# Tuning a nanobody against ribonuclease Sa3

The target is the bacterial guanyl-specific ribonuclease Sa3: MGTVRESRLPVEARRTLVLIDKGGPFPYAKDGVVFGNFEGHLPKHRRGYYHEYTVSTPGSHDRGARRMVTGQGGEIYYTDDHYNSFRAVLR

The starting binder is a nanobody: QVQLVESGGGLVQAGASLRLSCAASGSISSYFIVAMGWYRQAPGKQRELVAAINSLGPIINYADSVKGRFTISRDRAKNMVYLQMNSLKPEDTAVYYCNFAKSGYSSDDESWGQGTQVTVSS

Folding the sequences together gives this model.
Amino acid sequence: MGTVRESRLPVEARRTLVLIDKGGPFPYAKDGVVFGNFEGHLPKHRRGYYHEYTVSTPGSHDRGARRMVTGQGGEIYYTDDHYNSFRAVLR
Amino acid sequence: QVQLVESGGGLVQAGASLRLSCAASGSISSYFIVAMGWYRQAPGKQRELVAAINSLGPIINYADSVKGRFTISRDRAKNMVYLQMNSLKPEDTAVYYCNFAKSGYSSDDESWGQGTQVTVSS
Repeated sequence: MGTVRESRLPVEARRTLVLIDKGGPFPYAKDGVVFGNFEGHLPKHRRGYYHEYTVSTPGSHDRGARRMVTGQGGEIYYTDDHYNSFRAVLR
Repeated sequence: QVQLVESGGGLVQAGASLRLSCAASGSISSYFIVAMGWYRQAPGKQRELVAAINSLGPIINYADSVKGRFTISRDRAKNMVYLQMNSLKPEDTAVYYCNFAKSGYSSDDESWGQGTQVTVSS
């Protein structure tokens, strides 16, 4: 799995991290829901280990394809292709 | 296919309370719904999330502007979601929309209601 430093993330992704650290408020009803990891792109864990959050895409009419996924161990993953691939976020 | 119907809106004075209800009907399994929420849209503004609840966890998300005044709740067995709105302000004037979100695999599946108008006069 590739990596990306937090400072290299798009500004919208860094804003989402701020909201995650604060515990909200989040802009979408699905923000904070369990991410199932059904395709196994992330390390395997029990249901409820991962949570997902929307990263706003400027000019998008919907939630877009960008997401932040957090794990209970403090892991952070970023996708910009609607869960097809992830990079681990280094803080 | 699921249909959502909001109710409980109206014209009230500042400081009053309203309770919004959202009823879901149609081909829906409640254990596939991962989030429910209320959005609002004031004239000339973008739709914003007001409150949301995760179906599998106790996570409740409130906009800062309504925190402490509004309470979201659900009845899982009846596929209902409610928004208790206390201490209403003119700034709360908007069309309020209910949203049910299913788990997604390649795209988000969300259902929206037609909306209910809330008008708060000063």

Numbering runs sequentially along each chain and follows no antibody scheme. The site consists of target loops, chiefly the stretch from Pro25 to Phe38 and patches around Arg63 and His82. The nanobody meets them with its framework and its variable loops, CDR1, CDR2 and CDR3.

Every structure and binding outcome here comes from prediction, with nothing measured. Each variant is built on the best design so far, the incumbent, and compared with it. Mutations always refer to the binder.

## The loops around target Lys30 and Val33

What happens when I59L, G104M and D108V enter the starting design? Binder Ile59 in CDR2 grazes target Gly32, while in CDR3, Gly104 grazes target Lys30 and Asp108 forms salt bridges with target Lys30, Arg63 and Arg67. Predicted affinity falls, and the variant cannot be reliably placed. Valine cannot pair with those positive charges, a plausible cost, though the other mutations may contribute.

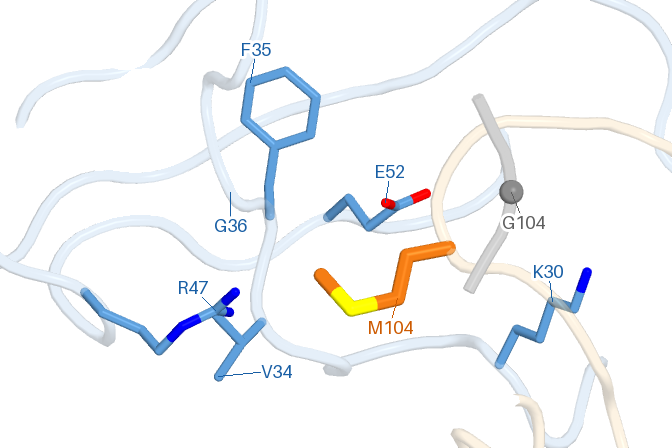
G104M near target Lys30, Val34 and Phe35, with the old side chain gray, the new one orange and target residues blue. These views use one predicted model apiece and draw its polar contacts as dashes; the text goes by what most predictions agree on, which may be fewer bonds.

How do A101D and G104K fare in CDR3? Binder Ala101 rests against target Lys30, which Gly104 only brushes. The pair is predicted to diminish binding, and its placement is uncertain. An aspartate beside lysine looks attractive, but it may be too crowded to stay hydrated, and the binder's new lysine could repel the target's.

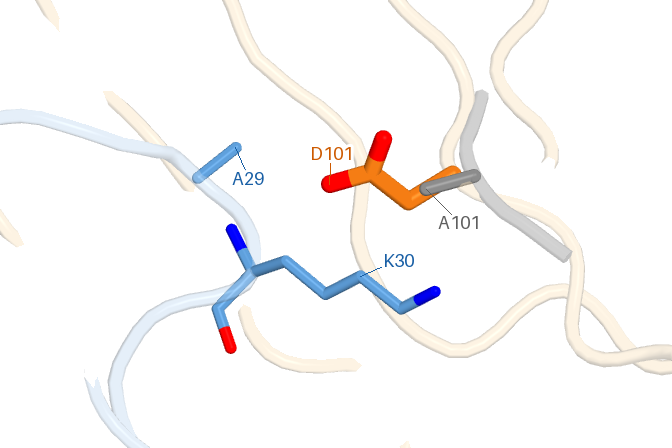
A101D beside target Ala29 and Lys30.

What about V34Q, K102D and D108Q? Binder Val34 in CDR1 leans on target Val33, the backbone of Lys102 hydrogen-bonds to target Lys30, and Asp108 holds its salt bridges. The modelled interface deteriorates sharply, with no dependable binding position. Giving up both a hydrophobic contact and charge pairing may explain this, but the shares cannot be separated.

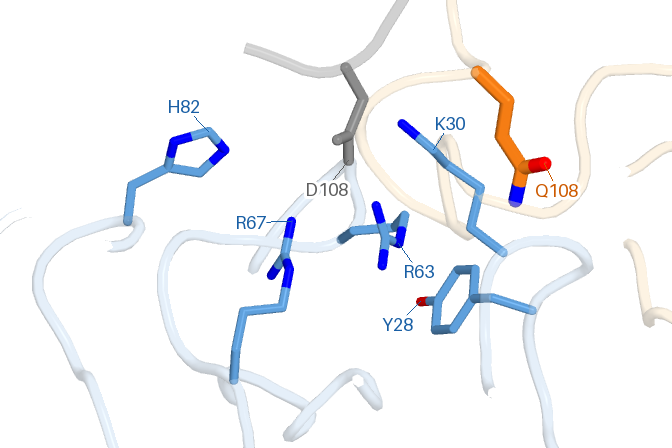
D108Q laid onto the earlier design's pose, near target Lys30, Arg63 and Arg67.

Does the periphery take L56F and S103T? Binder Leu56 in CDR2 skims target Arg47, and Ser103 in CDR3 skims target Lys30. Predicted affinity falls, leaving the arrangement unresolved. Both replacements add bulk, but such faint contacts do not explain the result.

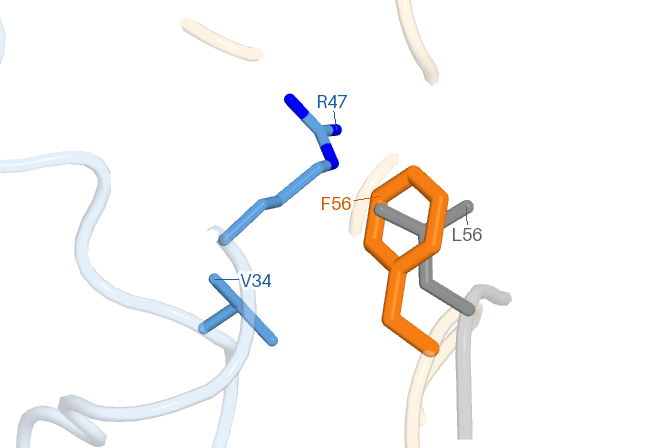
L56F near target Val34 and Arg47.

What does lengthening a CDR2 amide, N54Q, do? Binder Asn54 lies against target Val33 and hydrogen-bonds to its backbone. The mutation is predicted to boost binding, and this variant becomes the incumbent. Gln54 still touches Val33 but now bonds to the backbone of target Ala29 and Asp31, while binder Val34 gains contact with target Lys30. The extra methylene probably lets the amide reach better-placed partners.

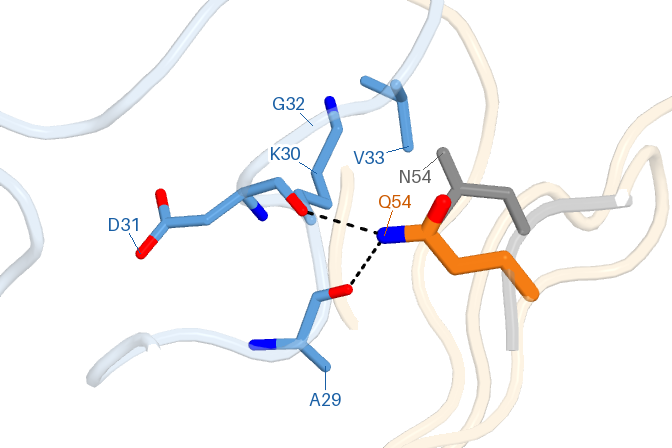
N54Q beside the target loop from Ala29 to Val33.

And if Q54A shortens that side chain to a methyl? Binder Gln54 supplies those backbone bonds and the contact with target Val33. Predicted affinity falls steeply, and no trustworthy complex emerges. Alanine has neither the reach nor the polar tip. With asparagine workable and glutamine favored, the position appears to need an amide that can reach the target's backbone.

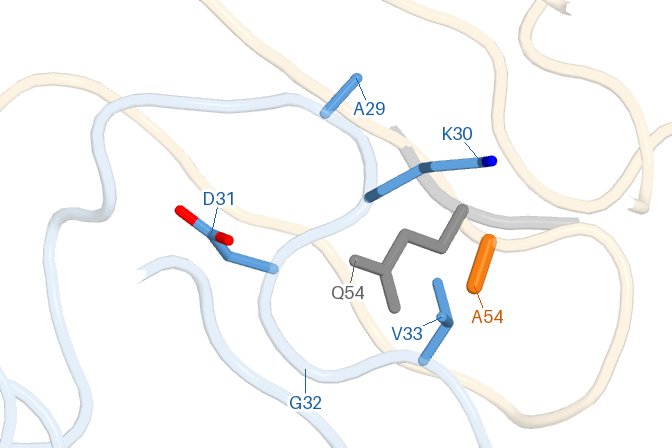
Q54A beside target Ala29, Asp31 and Val33.

## CDR3 and the surface near target His82

What comes of introducing glycines with P58G and S106G? Binder Pro58 in CDR2 has no lasting contact, and Ser106 in CDR3 just brushes target His82. The modelled interface improves, so both mutations join the incumbent. The glycines engage the target no more than their predecessors, and binder Gln54 actually loses its bond to target Ala29. Contacts do not explain the gain, though added backbone freedom might let the loops settle.

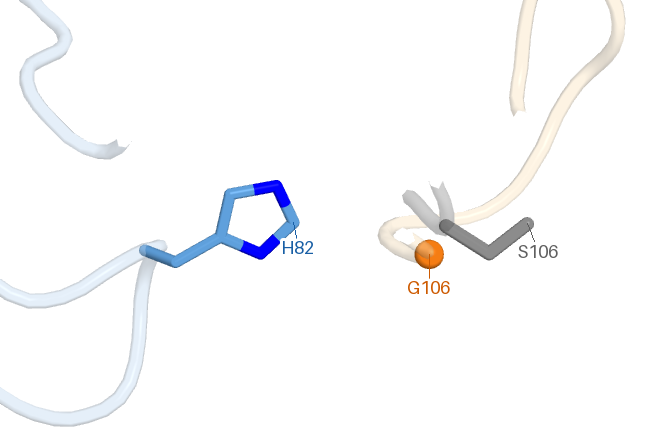
S106G near target His82.

How does the design respond to Y31K, A101P and G104R? Binder Tyr31 in CDR1 has no regular partner, Ala101 sits against target Lys30, and the backbone of Gly104 now hydrogen-bonds to that lysine. Together they are predicted to diminish binding. Lys31 stays unengaged, Pro101 touches target Ala29 and Lys30, and Arg104 meets target Phe35 and Tyr83 while forming a salt bridge with Glu39.

Yet the bond from position 104 to target Lys30 disappears. Binder Tyr105 gains a hydrogen bond to target Glu39 but loses Phe35, His82 and Tyr83. The arginine seems to displace its neighbor, so its new contacts come at a price.

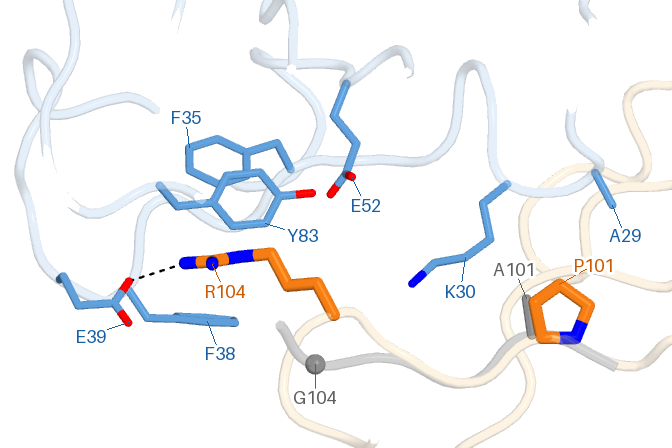
G104R and A101P among target Ala29, Lys30, Phe35, Glu39 and Tyr83.

Does S107N matter? Binder Ser107 in CDR3 has no consistent contact with the target. Predicted affinity is essentially unchanged, and the incumbent stays. Asn107 skims target Asp62, Gly64, Ala65 and His82, apparently too lightly to count.

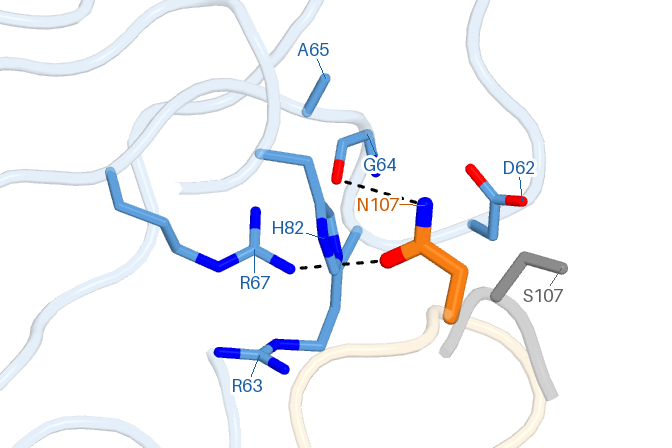
S107N near target Asp62, Gly64, Ala65 and His82.

What follows from G37R, S103A and E110K? Binder Gly37, at the end of CDR1, has no stable target contact, while in CDR3, Ser103 grazes target Lys30 and Glu110 grazes Arg63. The modelled interface deteriorates badly, and the nanobody's placement becomes doubtful. The added positive charges may be repelled by those target residues, or arginine may not fit where glycine was.

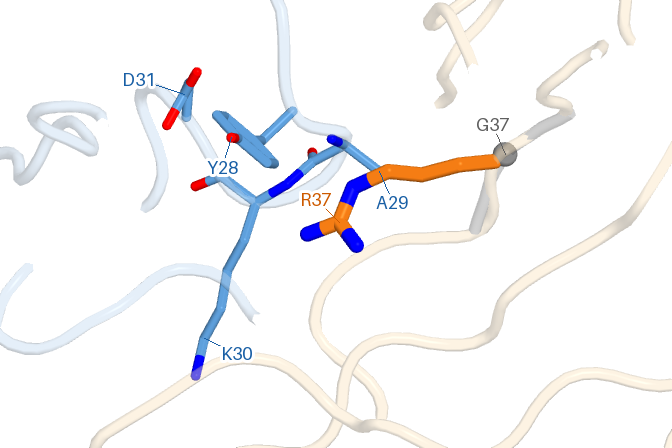
G37R laid onto the earlier design's pose, near target Tyr28, Ala29, Lys30 and Asp31.

Where do L56G, Y105R and D109S lead? Binder Leu56 brushes target Val34. In CDR3, Tyr105 lies against target Phe35 and Tyr83 and bonds through its own backbone to His82, while Asp109 now forms salt bridges with target Lys30 and Arg63. Predicted affinity falls.

Binder Arg105 pairs with target Glu39, touches Tyr83, and hydrogen-bonds to Asn84 and the backbone of His82. However, Gly56 makes no lasting contact, Ser109 merely grazes target Asp62, and framework Tyr39 loses its nonpolar contact with target Ala29. Binder Asp108 takes up salt bridges to target Lys30, Arg63 and Arg67, which perhaps compensates incompletely.

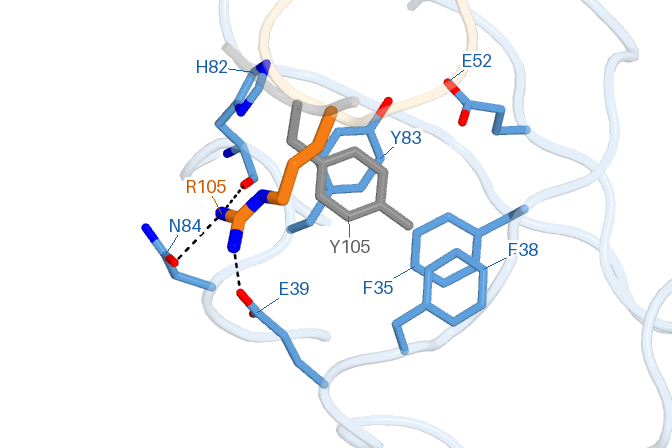
Y105R among target Glu39, His82, Tyr83 and Asn84.

What if Y105R comes with S29F and I60T instead? Binder Ser29 in CDR1 and Ile60 in CDR2 have no regular target partners, and Tyr105 again starts against target Phe35, His82 and Tyr83. This combination is predicted to boost binding and becomes the incumbent.

Phe29 and Thr60 remain unengaged, while Arg105 forms a salt bridge with target Glu39 and a hydrogen bond with Asn84. Binder Asp108 pairs with target Arg63, as Asp109 loses its salt bridges and Gly104 its bond to target Lys30. Arginine may suit this polar edge, but its mixed outcomes suggest that the accompanying mutations matter.

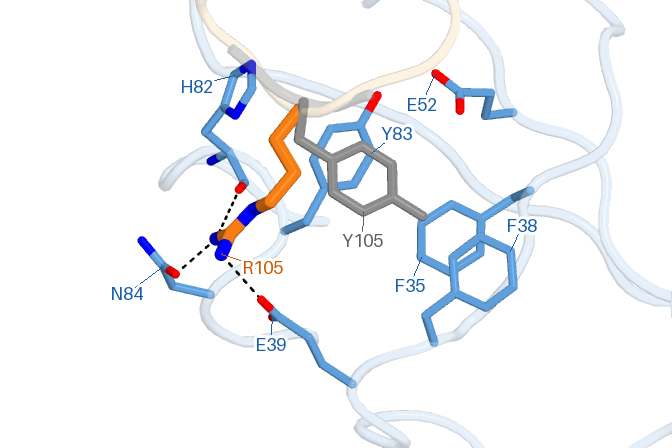
Y105R with target Phe35, Glu39, Tyr83 and Asn84.

## The face against target Phe26 and Ala29

How are M36P, N61V and S107H received? Binder Met36 in CDR1 grazes target Ala29, and Ser107 now grazes target His82. Asn61 in CDR2 rests on target Phe26 and hydrogen-bonds to its backbone. Predicted affinity falls dramatically, with no reliable fit. Valine cannot make that side-chain bond, and proline may distort the binder's strand, so either could be responsible.

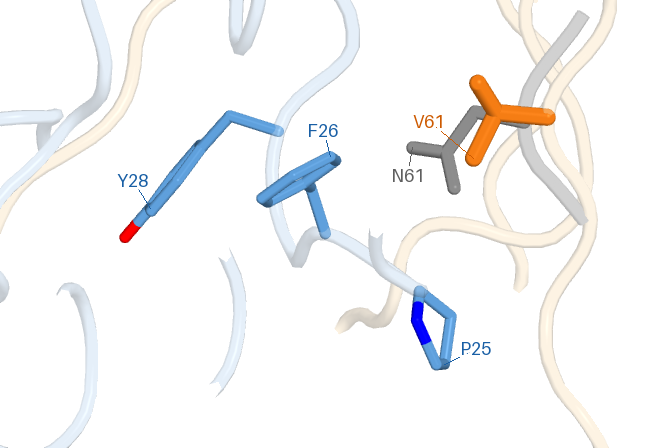
N61V laid onto the earlier design's pose, near target Pro25, Phe26 and Tyr28.

What do L56G and N61Y do together? Binder Leu56 lightly meets target Val34, and Asn61 holds target Phe26 as before. The pair is predicted to diminish binding greatly. Gly56 is unengaged, and Tyr61 touches Phe26 without the hydrogen bond.

Elsewhere, framework Asp64 loses target Pro25, binder Gln54 switches its bond from target Gly32 to Asp31, and Gly104 regains target Lys30. Both replacements of Asn61 accompany large losses, suggesting that its small amide matters, although neither is tested alone.

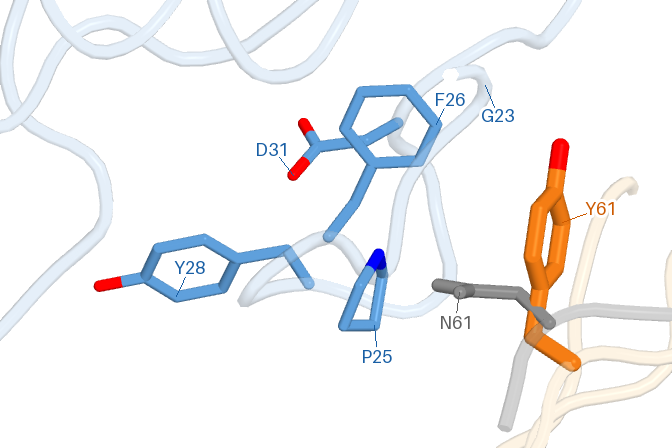
N61Y near target Pro25, Phe26 and Tyr28.

What is the effect of A35F by itself? Binder Ala35 in CDR1 nestles against target Ala29. The modelled interface deteriorates severely, and the partners find no convincing arrangement. Binder Tyr39, Leu49 and Ala52 also surround that target alanine in the starting design, so there is probably no room for a ring.

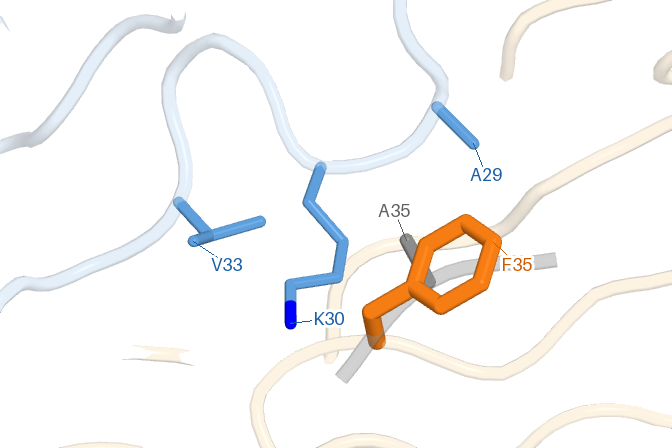
A35F beside target Ala29, Lys30 and Val33.

## The CDR3 edge near target Asp62

What does S107R bring? Binder Ser107 only skims target His82. Predicted affinity rises, and the mutation is kept. Arg107 itself just brushes target Asp62, Ala65 and His82. Nearby, binder Gly104 recovers its backbone bond to target Lys30, and Asp109 again pairs with target Lys30 and Arg63, while Asp108 releases Arg63. Since asparagine makes similar light contacts without benefit, the gain probably comes from how arginine repositions CDR3.

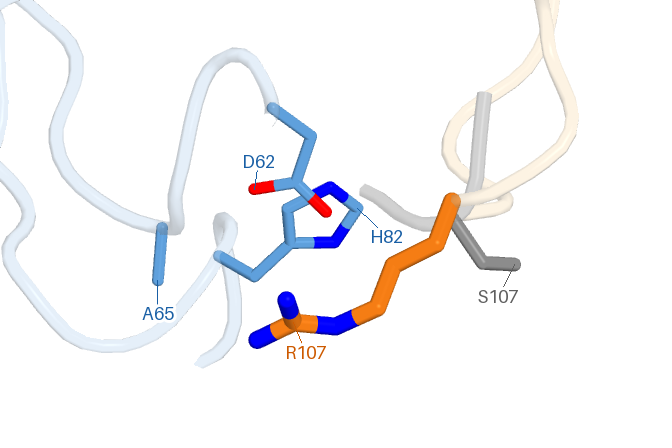
S107R near target Asp62, Ala65 and His82.

## What the target wants

The best design overall carries S29F, N54Q, P58G, I60T, Y105R, S106G and S107R. Its modelled interface is confident, and its predicted affinity is far above that of the start.

Its sequence is: QVQLVESGGGLVQAGASLRLSCAASGSIFSYFIVAMGWYRQAPGKQRELVAAIQSLGGITNYADSVKGRFTISRDRAKNMVYLQMNSLKPEDTAVYYCNFAKSGRGRDDESWGQGTQVTVSS

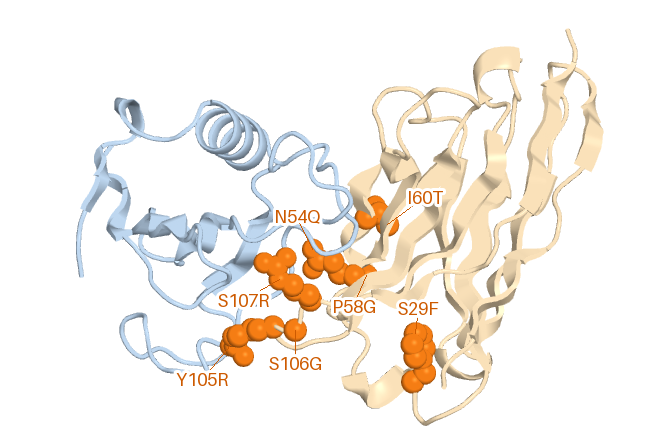
The final complex, with the target pale blue, the binder pale orange and side chains that differ from the start as orange spheres.

The predictions favor a snug, largely nonpolar surface against target Pro27 to Val33, made by binder Val34, Ala35, Tyr39, Leu49, Ala52 and Ala101, with Asp64 beside target Pro25. They also favor hydrogen bonds to the target's exposed backbone: binder Gln54 to Gly32, Asn61 to Phe26 and Tyr39 to Ala29.

In CDR3, the preferred arrangement holds target Lys30 with the backbones of binder Lys102 and Gly104, while acidic Asp109 pairs with target Lys30 and Arg63. Arginines suit the edge, with binder Arg105 ending up against target His82 and Tyr83, and Arg107 apparently acting indirectly.

The clearest predicted penalties come from bulk at binder position 35 and loss of the amide at 54. Evidence from combined mutations also argues against replacing Asn61 or Leu56, enlarging Gly37 or Gly104, or removing the acidic side chains at 108 to 110.